# Designing an antibody against a Dyadobacter acetyltransferase domain

The starting design is an antibody Fv, a pair of heavy and light variable domains, that sits across a helix and neighbouring strands of a GNAT acetyltransferase domain-containing protein from Dyadobacter.

Target sequence: MDSIEIHNVNADDTLEIRHEVLWPDKPRNFVKVPEDEHGIHFGLYFNGAMVSVISLFADNQDIRFRKFATLPGFQGKGLGSKLLQHALTYTQAQGYTRMWCDARAEALGFYERFKFEKCSEPFFKEQIEYYKIQRML

Starting design: VH: QVQLVQSGAEVKKPGASVKVSCKASGYTFTDYFINWMRQAPGQGLEWMGWIPPINGTTKYADKFQGRVTFTLDTSISTAYMELSRLRSDDTAVYYCARMPIESLSLDYWGQGTLVTVSS VL: DVVMTQSPLSLPVTLGQPASISCRSSQSVLVFDGNIFLHWYLQKPGQSPQLLIYKASNRFSGVPDRFSGSGSGTDFTLKISRVEAEDVGVYYCMQYDNQKVTFGQGTKLEIK

Predicted structure:
Amino acid sequence: MDSIEIHNVNADDTLEIRHEVLWPDKPRNFVKVPEDEHGIHFGLYFNGAMVSVISLFADNQDIRFRKFATLPGFQGKGLGSKLLQHALTYTQAQGYTRMWCDARAEALGFYERFKFEKCSEPFFKEQIEYYKIQRML
Amino acid sequence: QVQLVQSGAEVKKPGASVKVSCKASGYTFTDYFINWMRQAPGQGLEWMGWIPPINGTTKYADKFQGRVTFTLDTSISTAYMELSRLRSDDTAVYYCARMPIESLSLDYWGQGTLVTVSS
Amino acid sequence: DVVMTQSPLSLPVTLGQPASISCRSSQSVLVFDGNIFLHWYLQKPGQSPQLLIYKASNRFSGVPDRFSGSGSGTDFTLKISRVEAEDVGVYYCMQYDNQKVTFGQGTKLEIK
């Protein structure tokens, strides 16, 4: 029987997955977030191995998630969904009113199932198309 | 295996402070909020507030705002509740309980700490 | 603030018979992404409270299937299909909303 656990982790614990999934062709420092020291970071462990990460950064009543990534061999199993739902419930419990992120265009269908909506025109990061997305909490 | 073990009973005079500890074992302490409740003799449960494990906002019930302080020592997996300016009606059993994020229920409770406030 | 009102406050029951406890909220209990933040606890004589039902209808680990929870909106019910001696104690409902937790006043179940 498979074991699935979600833990609070340090920012440094997330860097390998951030790098491998989001920016494999960039230096490892590229995936650091300036606010990492003050963020809240979750890791999802599948049978003891961390396979998905997400990071949360508060700004007044808004909370931004960044660097949401699941290892390719573990995608399509609902693990990212479990992790995102954990983050949503946490931020609602803490009294935030809006969650938002910069989402890759290819992932919009996934986020729409979690009630996120686009709230910007498209823009590009390192030649990859993004939109800002948001939902109320 | 999950256990929350609280410090022993306390007898205090009015105007004093009390600090109750809650030592956790059998789980990853930093994954869960700790809630504090109390129960006066013959009365129901009263919520005092909660403290998140890392980088979050501690919440105190309005009745206790200004008199209660929650702290954590993650190095020894221990939560603390300090209640100041004690009154006789603060006599109660004080409980800690852990709160998982996914349900916001109180799934495991400490054994309780009797605090008696008398002159 | 949300007020949780339980009824009855005292519930004498014959062994083997069903029992039902009502919990009414002063406003709709929070639902977030399908999660209903309404929970039930049992405090047996001389013990700490223990979780029975979470998110309105889910039995906590080790809780017998004779316990069930139901309800939505402002009205919630805990049922025991056949009361046993170890079910004696005080039952509390609890809700979470707006960063605050509120308990009902408790229902004392006794064997008559």
């Amino acid at each position: 029987m498979d074991s699935i656990e979600i833990h609070n982790v340090n920012a440094d614990d997330t860097l390998e997955i951030r790098h491998e999934v989001l920016w494999p062709d960039k230096p490892r420092n590229f995936v650091k977030v300036p606010e990492d020291e003050h963020g809240i970071h979750f890791g999802l462990y599948f049978n003891g191995a961390m396979v998905s990460v997400i990071s949360l950064f508060a700004d007044n009543q808004d909370i931004r998630f960044r660097k949401f990534a699941t290892l390719p061999g573990f995608q399509g199993k609902g693990l990212g969904s479990k992790l995102l739902q954990h983050a949503l419930t946490y931020t609602q419990a803490q009294g935030y009113t809006r969650m938002w992120c910069d989402a890759r265009a290819e992932a919009l269908g996934f986020y729409e199932r979690f009630k996120f909506e686009k709230c910007s025109e498209p823009f590009f990061k390192e030649q990859i198309e993004y939109y800002k997305i948001q939902r109320m909490l | 295996q999950v256990q929350l073990v609280q410090s022993g009973a306390e007898v205090k005079k009015p105007g004093a402070s009390v600090k109750v500890s809650c030592k956790a074992s059998g789980y990853t302490f930093t994954d869960y909020f700790i809630n504090w409740m109390r129960q006066a003799p013959g009365q129901g449960l009263e919520w005092m507030g909660w403290i998140p494990p890392i980088n979050g906002t501690t919440k105190y019930a309005d009745k206790f705002q200004g008199r209660v302080t929650f702290t954590l020592d993650t190095s020894i997996s221990t939560a603390y509740m300090e209640l100041s300016r004690l009154r006789s009606d603060d006599t109660a059993v004080y409980y800690c309980a852990r709160m998982p994020i996914e349900s916001l229920s109180l799934d495991y409770w400490g054994q309780g700490t009797l605090v008696t406030v008398s002159s | 603030d949300v007020v949780m009102t339980q009824s009855p406050l005292s519930l004498p029951v014959t062994l083997g018979q069903p029992a039902s406890i009502s919990c009414r909220s002063s406003q709709s209990v929070l639902v977030f992404d399908g999660n209903i933040f309404l929970h039930w606890y049992l405090q047996k004589p001389g013990q700490s409270p223990q979780l029975l039902i979470y998110k309105a209808s889910n039995r906590f680990s080790g809780v017998p299937d004779r316990f069930s929870g139901s309800g939505s909106g402002t009205d919630f019910t805990l049922k025991i299909s056949r009361v046993e001696a170890e079910d004696v104690g005080v039952y509390y409902c609890m809700q979470y909303d707006n960063q605050k937790v509120t308990f009902g006043q408790g229902t004392k179940l006794e064997i008559k």

All structures and effects here come from comparing computed models, not from measurement. Residues are numbered sequentially along each chain, without an antibody numbering scheme.

The target helix, from Gln85 to Gln94, meets both chains. Light Phe32 and Asp33 cover its first turns and reach across to target Arg135, while heavy Ile101 and Leu104 lie along it. Heavy Phe33, Trp50 and Thr57 and light Tyr96 and Gln99 gather at its far end. Off to the side, heavy Asp31 hydrogen-bonds to target His7 and the backbone of Asn8.

Each design is compared with the parent sequence, meaning the best one so far.

1. Q: Does changing heavy Asn55 to Ser damage binding? A: It doesn't; predicted binding is stable. Serine gives up a hydrogen bond to the backbone of target Gly39, but still rests against Ile40, and its own backbone bonds to target Tyr90. These changes may offset each other. The parent sequence stays.

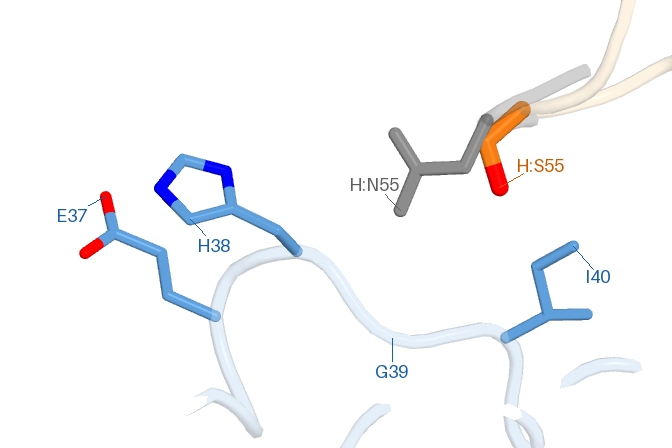
Heavy Asn55 to Ser near target Gly39 and Ile40, with the old side chain gray, the new one orange and target residues blue. In every panel, a dashed line is a polar contact in that particular model; only those that persist from model to model count as bonds in the text.

2. Q: Would heavy Thr28 to Ser, heavy Ile54 to Arg and light Phe37 to Leu help or hurt the interaction? A: Hurt, in the prediction. All three original residues only graze the target. The arginine gains contact with target Asn8 and a hydrogen bond to Asn10, but light Phe32 loses its packing against target Arg135. No single replacement can be blamed, and none is kept.

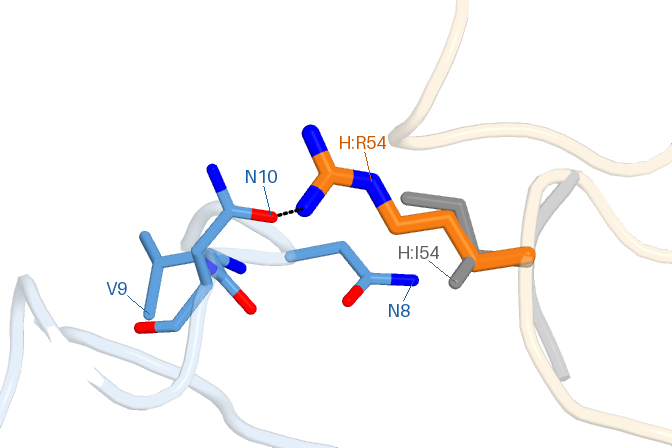
Heavy Ile54 to Arg beside target Asn8, Val9 and Asn10.

3. Q: Do heavy Pro52 to Asp, heavy Thr57 to Ser and light Val101 to Ala leave binding unchanged? A: No, predicted binding goes up. Where proline only brushes target Gln94, aspartate hydrogen-bonds to both Tyr90 and Gln94 and lies against the tyrosine. Heavy Ser57 bonds to target Gln94, as the threonine's backbone does in the parent, and light position 101 has no lasting contact either way. Heavy Ile54 settles against target Asn8, Ile40 and Phe42, although heavy Thr30 and Asn55 each lose a hydrogen bond. This comparison cannot divide the credit, and all three replacements enter the parent sequence.

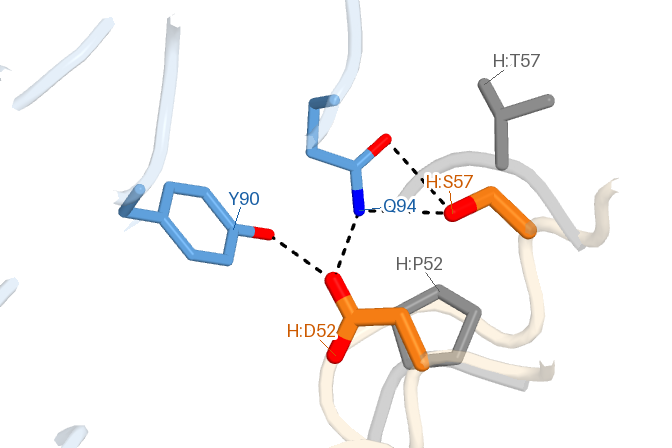
Heavy Pro52 to Asp and heavy Thr57 to Ser with target Tyr90 and Gln94.

4. Q: Is binding preserved, improved or reduced following light Phe32 to Trp? A: Reduced, as modelled. Phenylalanine fits against target Leu88, Thr89, Gln92, Arg135 and Leu137. Tryptophan loses the arginine contact, and light Asp33 and Tyr96 also lose packing, suggesting that the larger ring disturbs the fit. Phenylalanine stays.

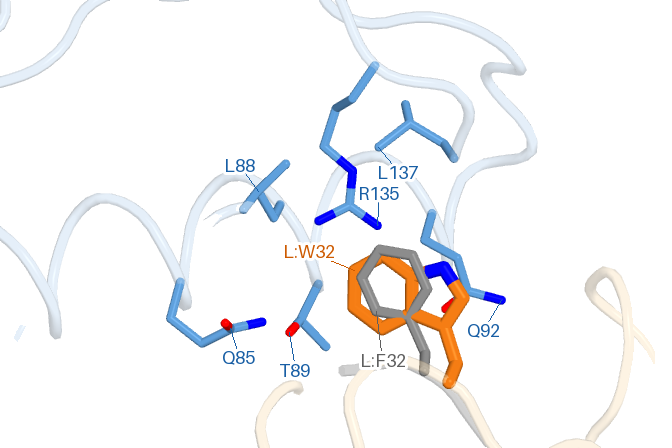
Light Phe32 to Trp among target Leu88, Thr89, Gln92, Arg135 and Leu137.

5. Q: Do heavy Asp52 to Val, light Phe32 to Ile and light Asp33 to Thr damage binding? A: They do; predicted binding suffers greatly. Valine cannot make the hydrogen bonds to target Tyr90 and Gln94. Isoleucine holds target Thr89 and Gln92 but loses Leu88, Arg135 and Leu137. Threonine still bonds to target Gln85 but has no charge for the salt bridge to Arg135. Any of these losses could contribute, and the set is dropped.

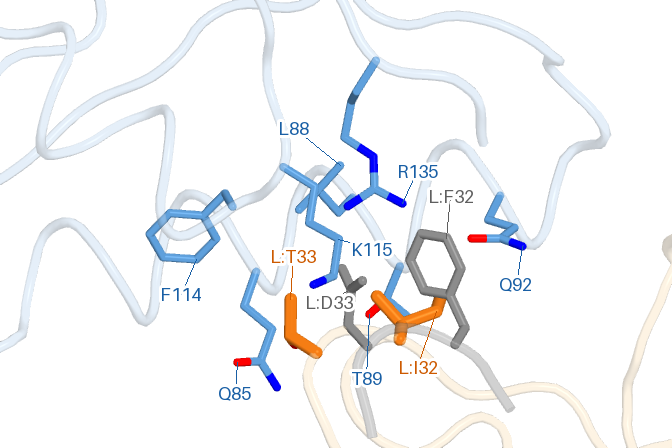
Light Phe32 to Ile and light Asp33 to Thr near target Gln85, Thr89, Gln92 and Arg135.

6. Q: Would light Asp33 to Lys help or hurt the interaction? A: Hurt, and by a large predicted margin. Aspartate bonds to target Gln85 and pairs with Arg135. The lysine design cannot be placed reliably, so its contacts are unknown, but repulsion from target Arg135 and nearby Lys115 is a plausible cause. The parent sequence stands.

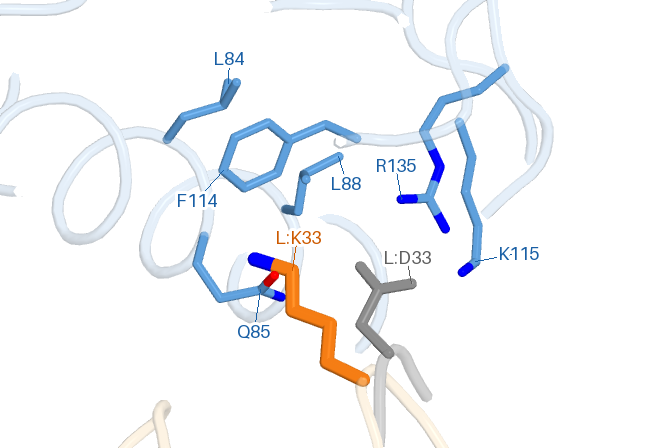
Light Asp33 to Lys, overlaid on the parent's pose, near target Gln85, Lys115 and Arg135.

7. Q: Does heavy Asp31 to Ser leave binding unchanged? A: Yes, computed binding is about the same. Serine keeps a hydrogen bond to target His7 but loses the packing there and the bond to the Asn8 backbone. Heavy Thr28 now leans on that histidine, perhaps compensating. The replacement is not carried forward.

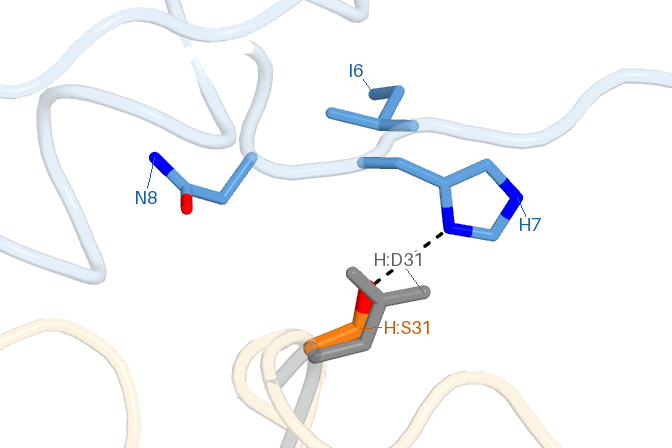
Heavy Asp31 to Ser beside target Ile6, His7 and Asn8.

8. Q: Is binding preserved, improved or reduced following heavy Asp52 to Pro? A: Sharply reduced, in the prediction. Restoring the original proline removes this position's hydrogen bonds to target Tyr90 and Gln94, and heavy Trp50 and Ser57 also lose hold of that glutamine. Contacts gained by heavy Thr30 and Asn55 do not make up the difference. This lone reversal points to the aspartate as a major contributor in design 3, and it stays.

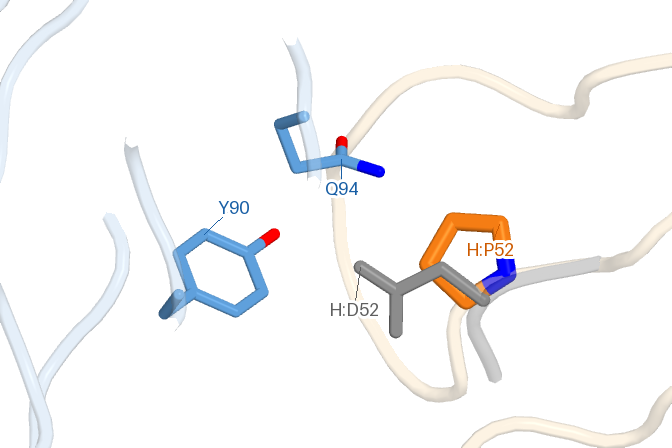
Heavy Asp52 to Pro facing target Tyr90 and Gln94.

9. Q: Does heavy Asp52 to Ala damage binding? A: It does; modelled binding suffers badly, and alanine is not kept. There is no dependable structure to read contacts from, but a methyl group cannot hydrogen-bond to target Tyr90 or Gln94. Aspartate's benefit therefore seems to come from its own chemistry, beyond simply displacing proline.

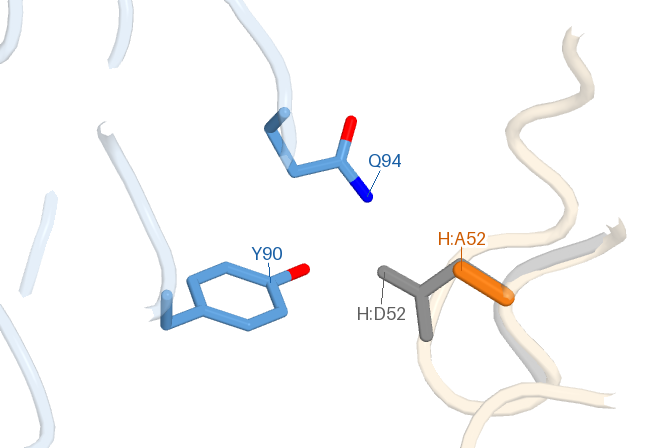
Heavy Asp52 to Ala, overlaid on the parent's pose, with target Tyr90 and Gln94.

10. Q: Would heavy Asp31 to Tyr, light Asp33 to Ser and light Tyr96 to Thr help or hurt? A: They are predicted to hurt severely. In the parent sequence, these positions engage target His7 and Asn8, Gln85 and Arg135, and Ala93, respectively. The new complex is too uncertain to show what survives. Losing the salt bridge may matter, but the effects cannot be separated, and all three are discarded.

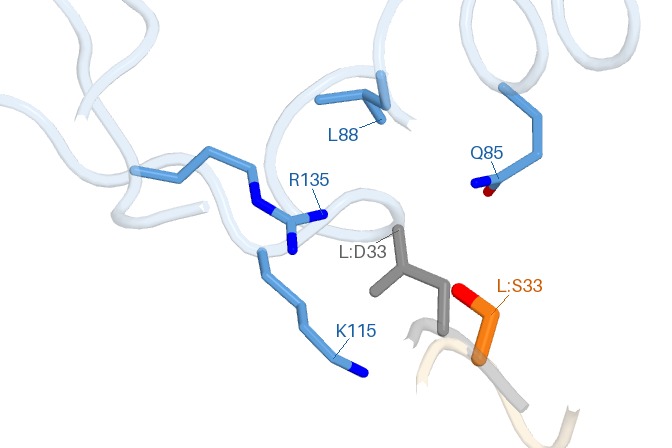
Light Asp33 to Ser, overlaid on the parent's pose, near target Gln85, Lys115 and Arg135.

11. Q: Does light Asp33 to Tyr leave binding unchanged? A: No, predicted binding goes down. Tyrosine lies against target Gln85, Leu88 and Phe114, and hydrogen-bonds to Arg135 and the Phe114 backbone. However, the salt bridge is gone, and light Phe32 slips off target Leu137. Extra neutral contacts apparently do not replace the charge pair, so aspartate remains.

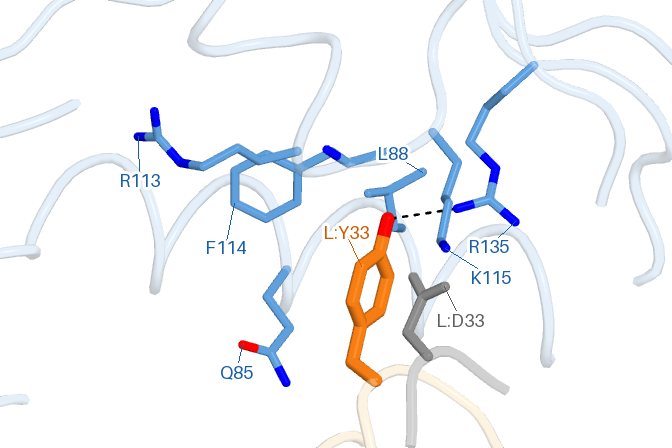
Light Asp33 to Tyr among target Gln85, Leu88, Phe114 and Arg135.

12. Q: Is binding preserved, improved or reduced following light Asp33 to Pro? A: Computed binding is reduced. Proline loses the links to target Gln85 and Arg135 and only skims Lys115, while light Phe32 loses target Thr89 and Leu137. As with the other replacements here, the missing negative charge is a likely cause, and proline may also bend the loop. The parent sequence holds.

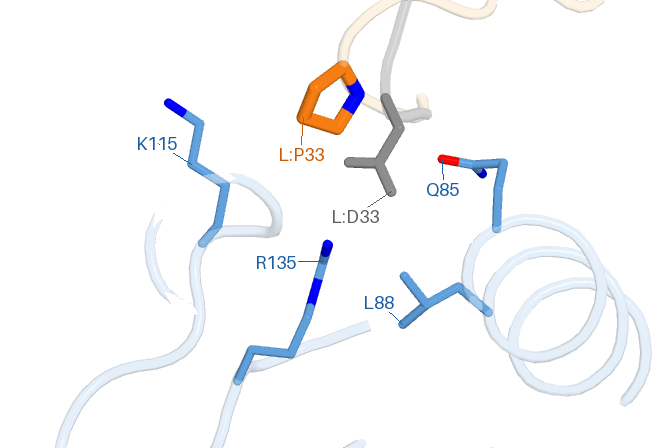
Light Asp33 to Pro near target Gln85, Lys115 and Arg135.

13. Q: Does light Gln99 to Ile damage binding? A: It does; binding is expected to suffer. Glutamine sits against target Gln94 and Gly95 and hydrogen-bonds to the Gln94 backbone. Isoleucine makes no lasting contact, and light Tyr96 loses its packing on target Ala93, though light Asn98 picks up target Gln92. The exposed backbone at the helix end probably suits a polar partner, and glutamine is retained.

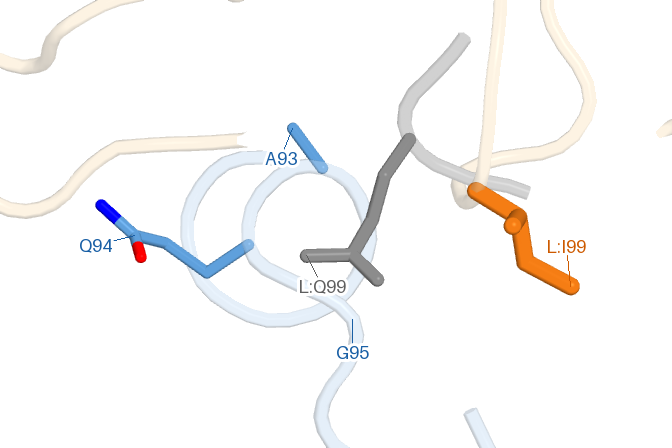
Light Gln99 to Ile beside target Ala93, Gln94 and Gly95.

14. Q: Would heavy Pro53 to Ala help or hurt the interaction? A: Help, according to the prediction. Neither residue touches the target consistently, so contacts do not explain the gain. One possibility is that alanine lets the loop position heavy Asp52 and Ile54 more comfortably. The replacement joins the parent sequence.

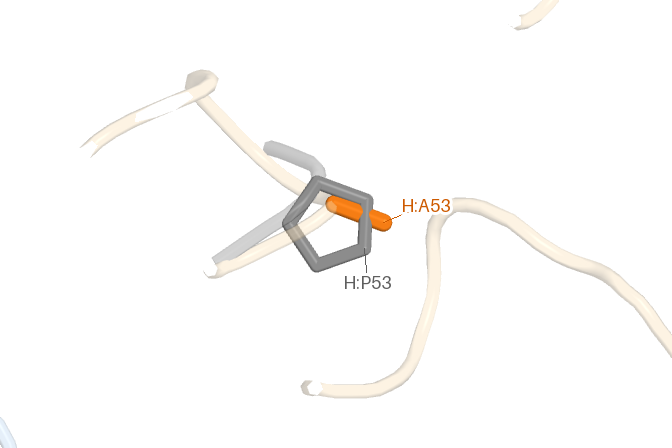
Heavy Pro53 to Ala, with no target residue close enough to draw.

15. Q: Does heavy Trp50 to Tyr leave binding unchanged? A: No, modelled binding goes down. Tryptophan presses against target Gln94, whereas tyrosine only just reaches Ala93 and Gln94. The broader ring seems to bridge this gap better, and tryptophan stays.

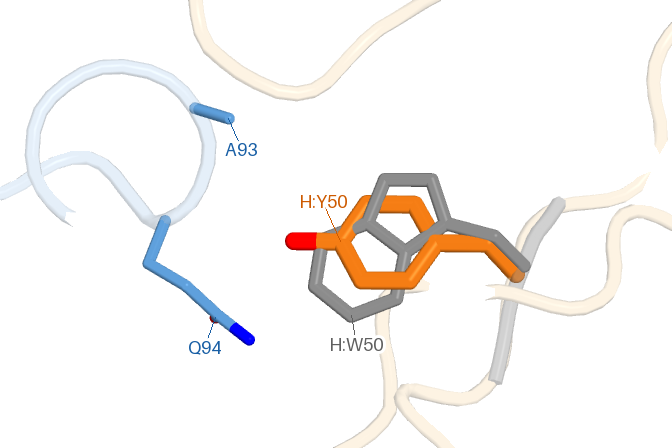
Heavy Trp50 to Tyr near target Ala93 and Gln94.

The best overall is design 14, which carries heavy Pro52 to Asp, Pro53 to Ala and Thr57 to Ser, plus light Val101 to Ala. It is predicted to bind far better than the starting design, with a confidently modelled interface.

Final design: VH: QVQLVQSGAEVKKPGASVKVSCKASGYTFTDYFINWMRQAPGQGLEWMGWIDAINGSTKYADKFQGRVTFTLDTSISTAYMELSRLRSDDTAVYYCARMPIESLSLDYWGQGTLVTVSS VL: DVVMTQSPLSLPVTLGQPASISCRSSQSVLVFDGNIFLHWYLQKPGQSPQLLIYKASNRFSGVPDRFSGSGSGTDFTLKISRVEAEDVGVYYCMQYDNQKATFGQGTKLEIK

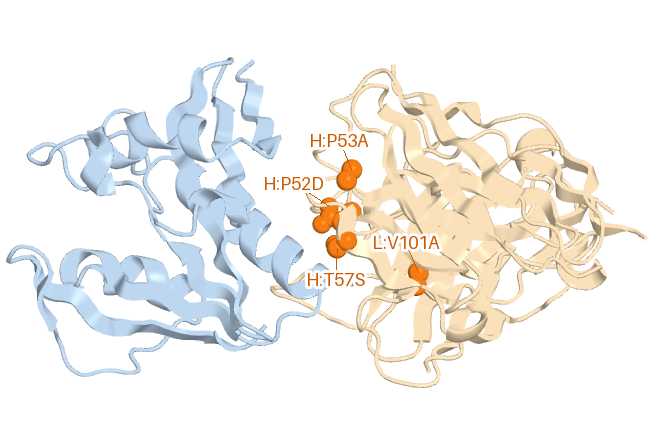
The whole final complex, with the target pale blue, the antibody pale orange and side chains that differ from the start as orange spheres.

Against this target, the predictions favor an aspartate toward each end of the helix. Heavy Asp52 hydrogen-bonds to target Tyr90 and Gln94, while light Asp33 bonds to target Gln85 and, in the final model, pairs with both Lys115 and Arg135. Around them, the models prefer rings sized to their sites, phenylalanine at light 32 and tryptophan at heavy 50, and a polar glutamine at light 99. Alanine is favored over proline at heavy 53, and serine is tolerated at heavy 31 or 55.

The predictions argue against nonpolar residues at heavy 52, isoleucine at light 99, a larger ring at light 32 and a smaller one at heavy 50. At light 33, they disfavor removing the negative charge, and especially reversing it.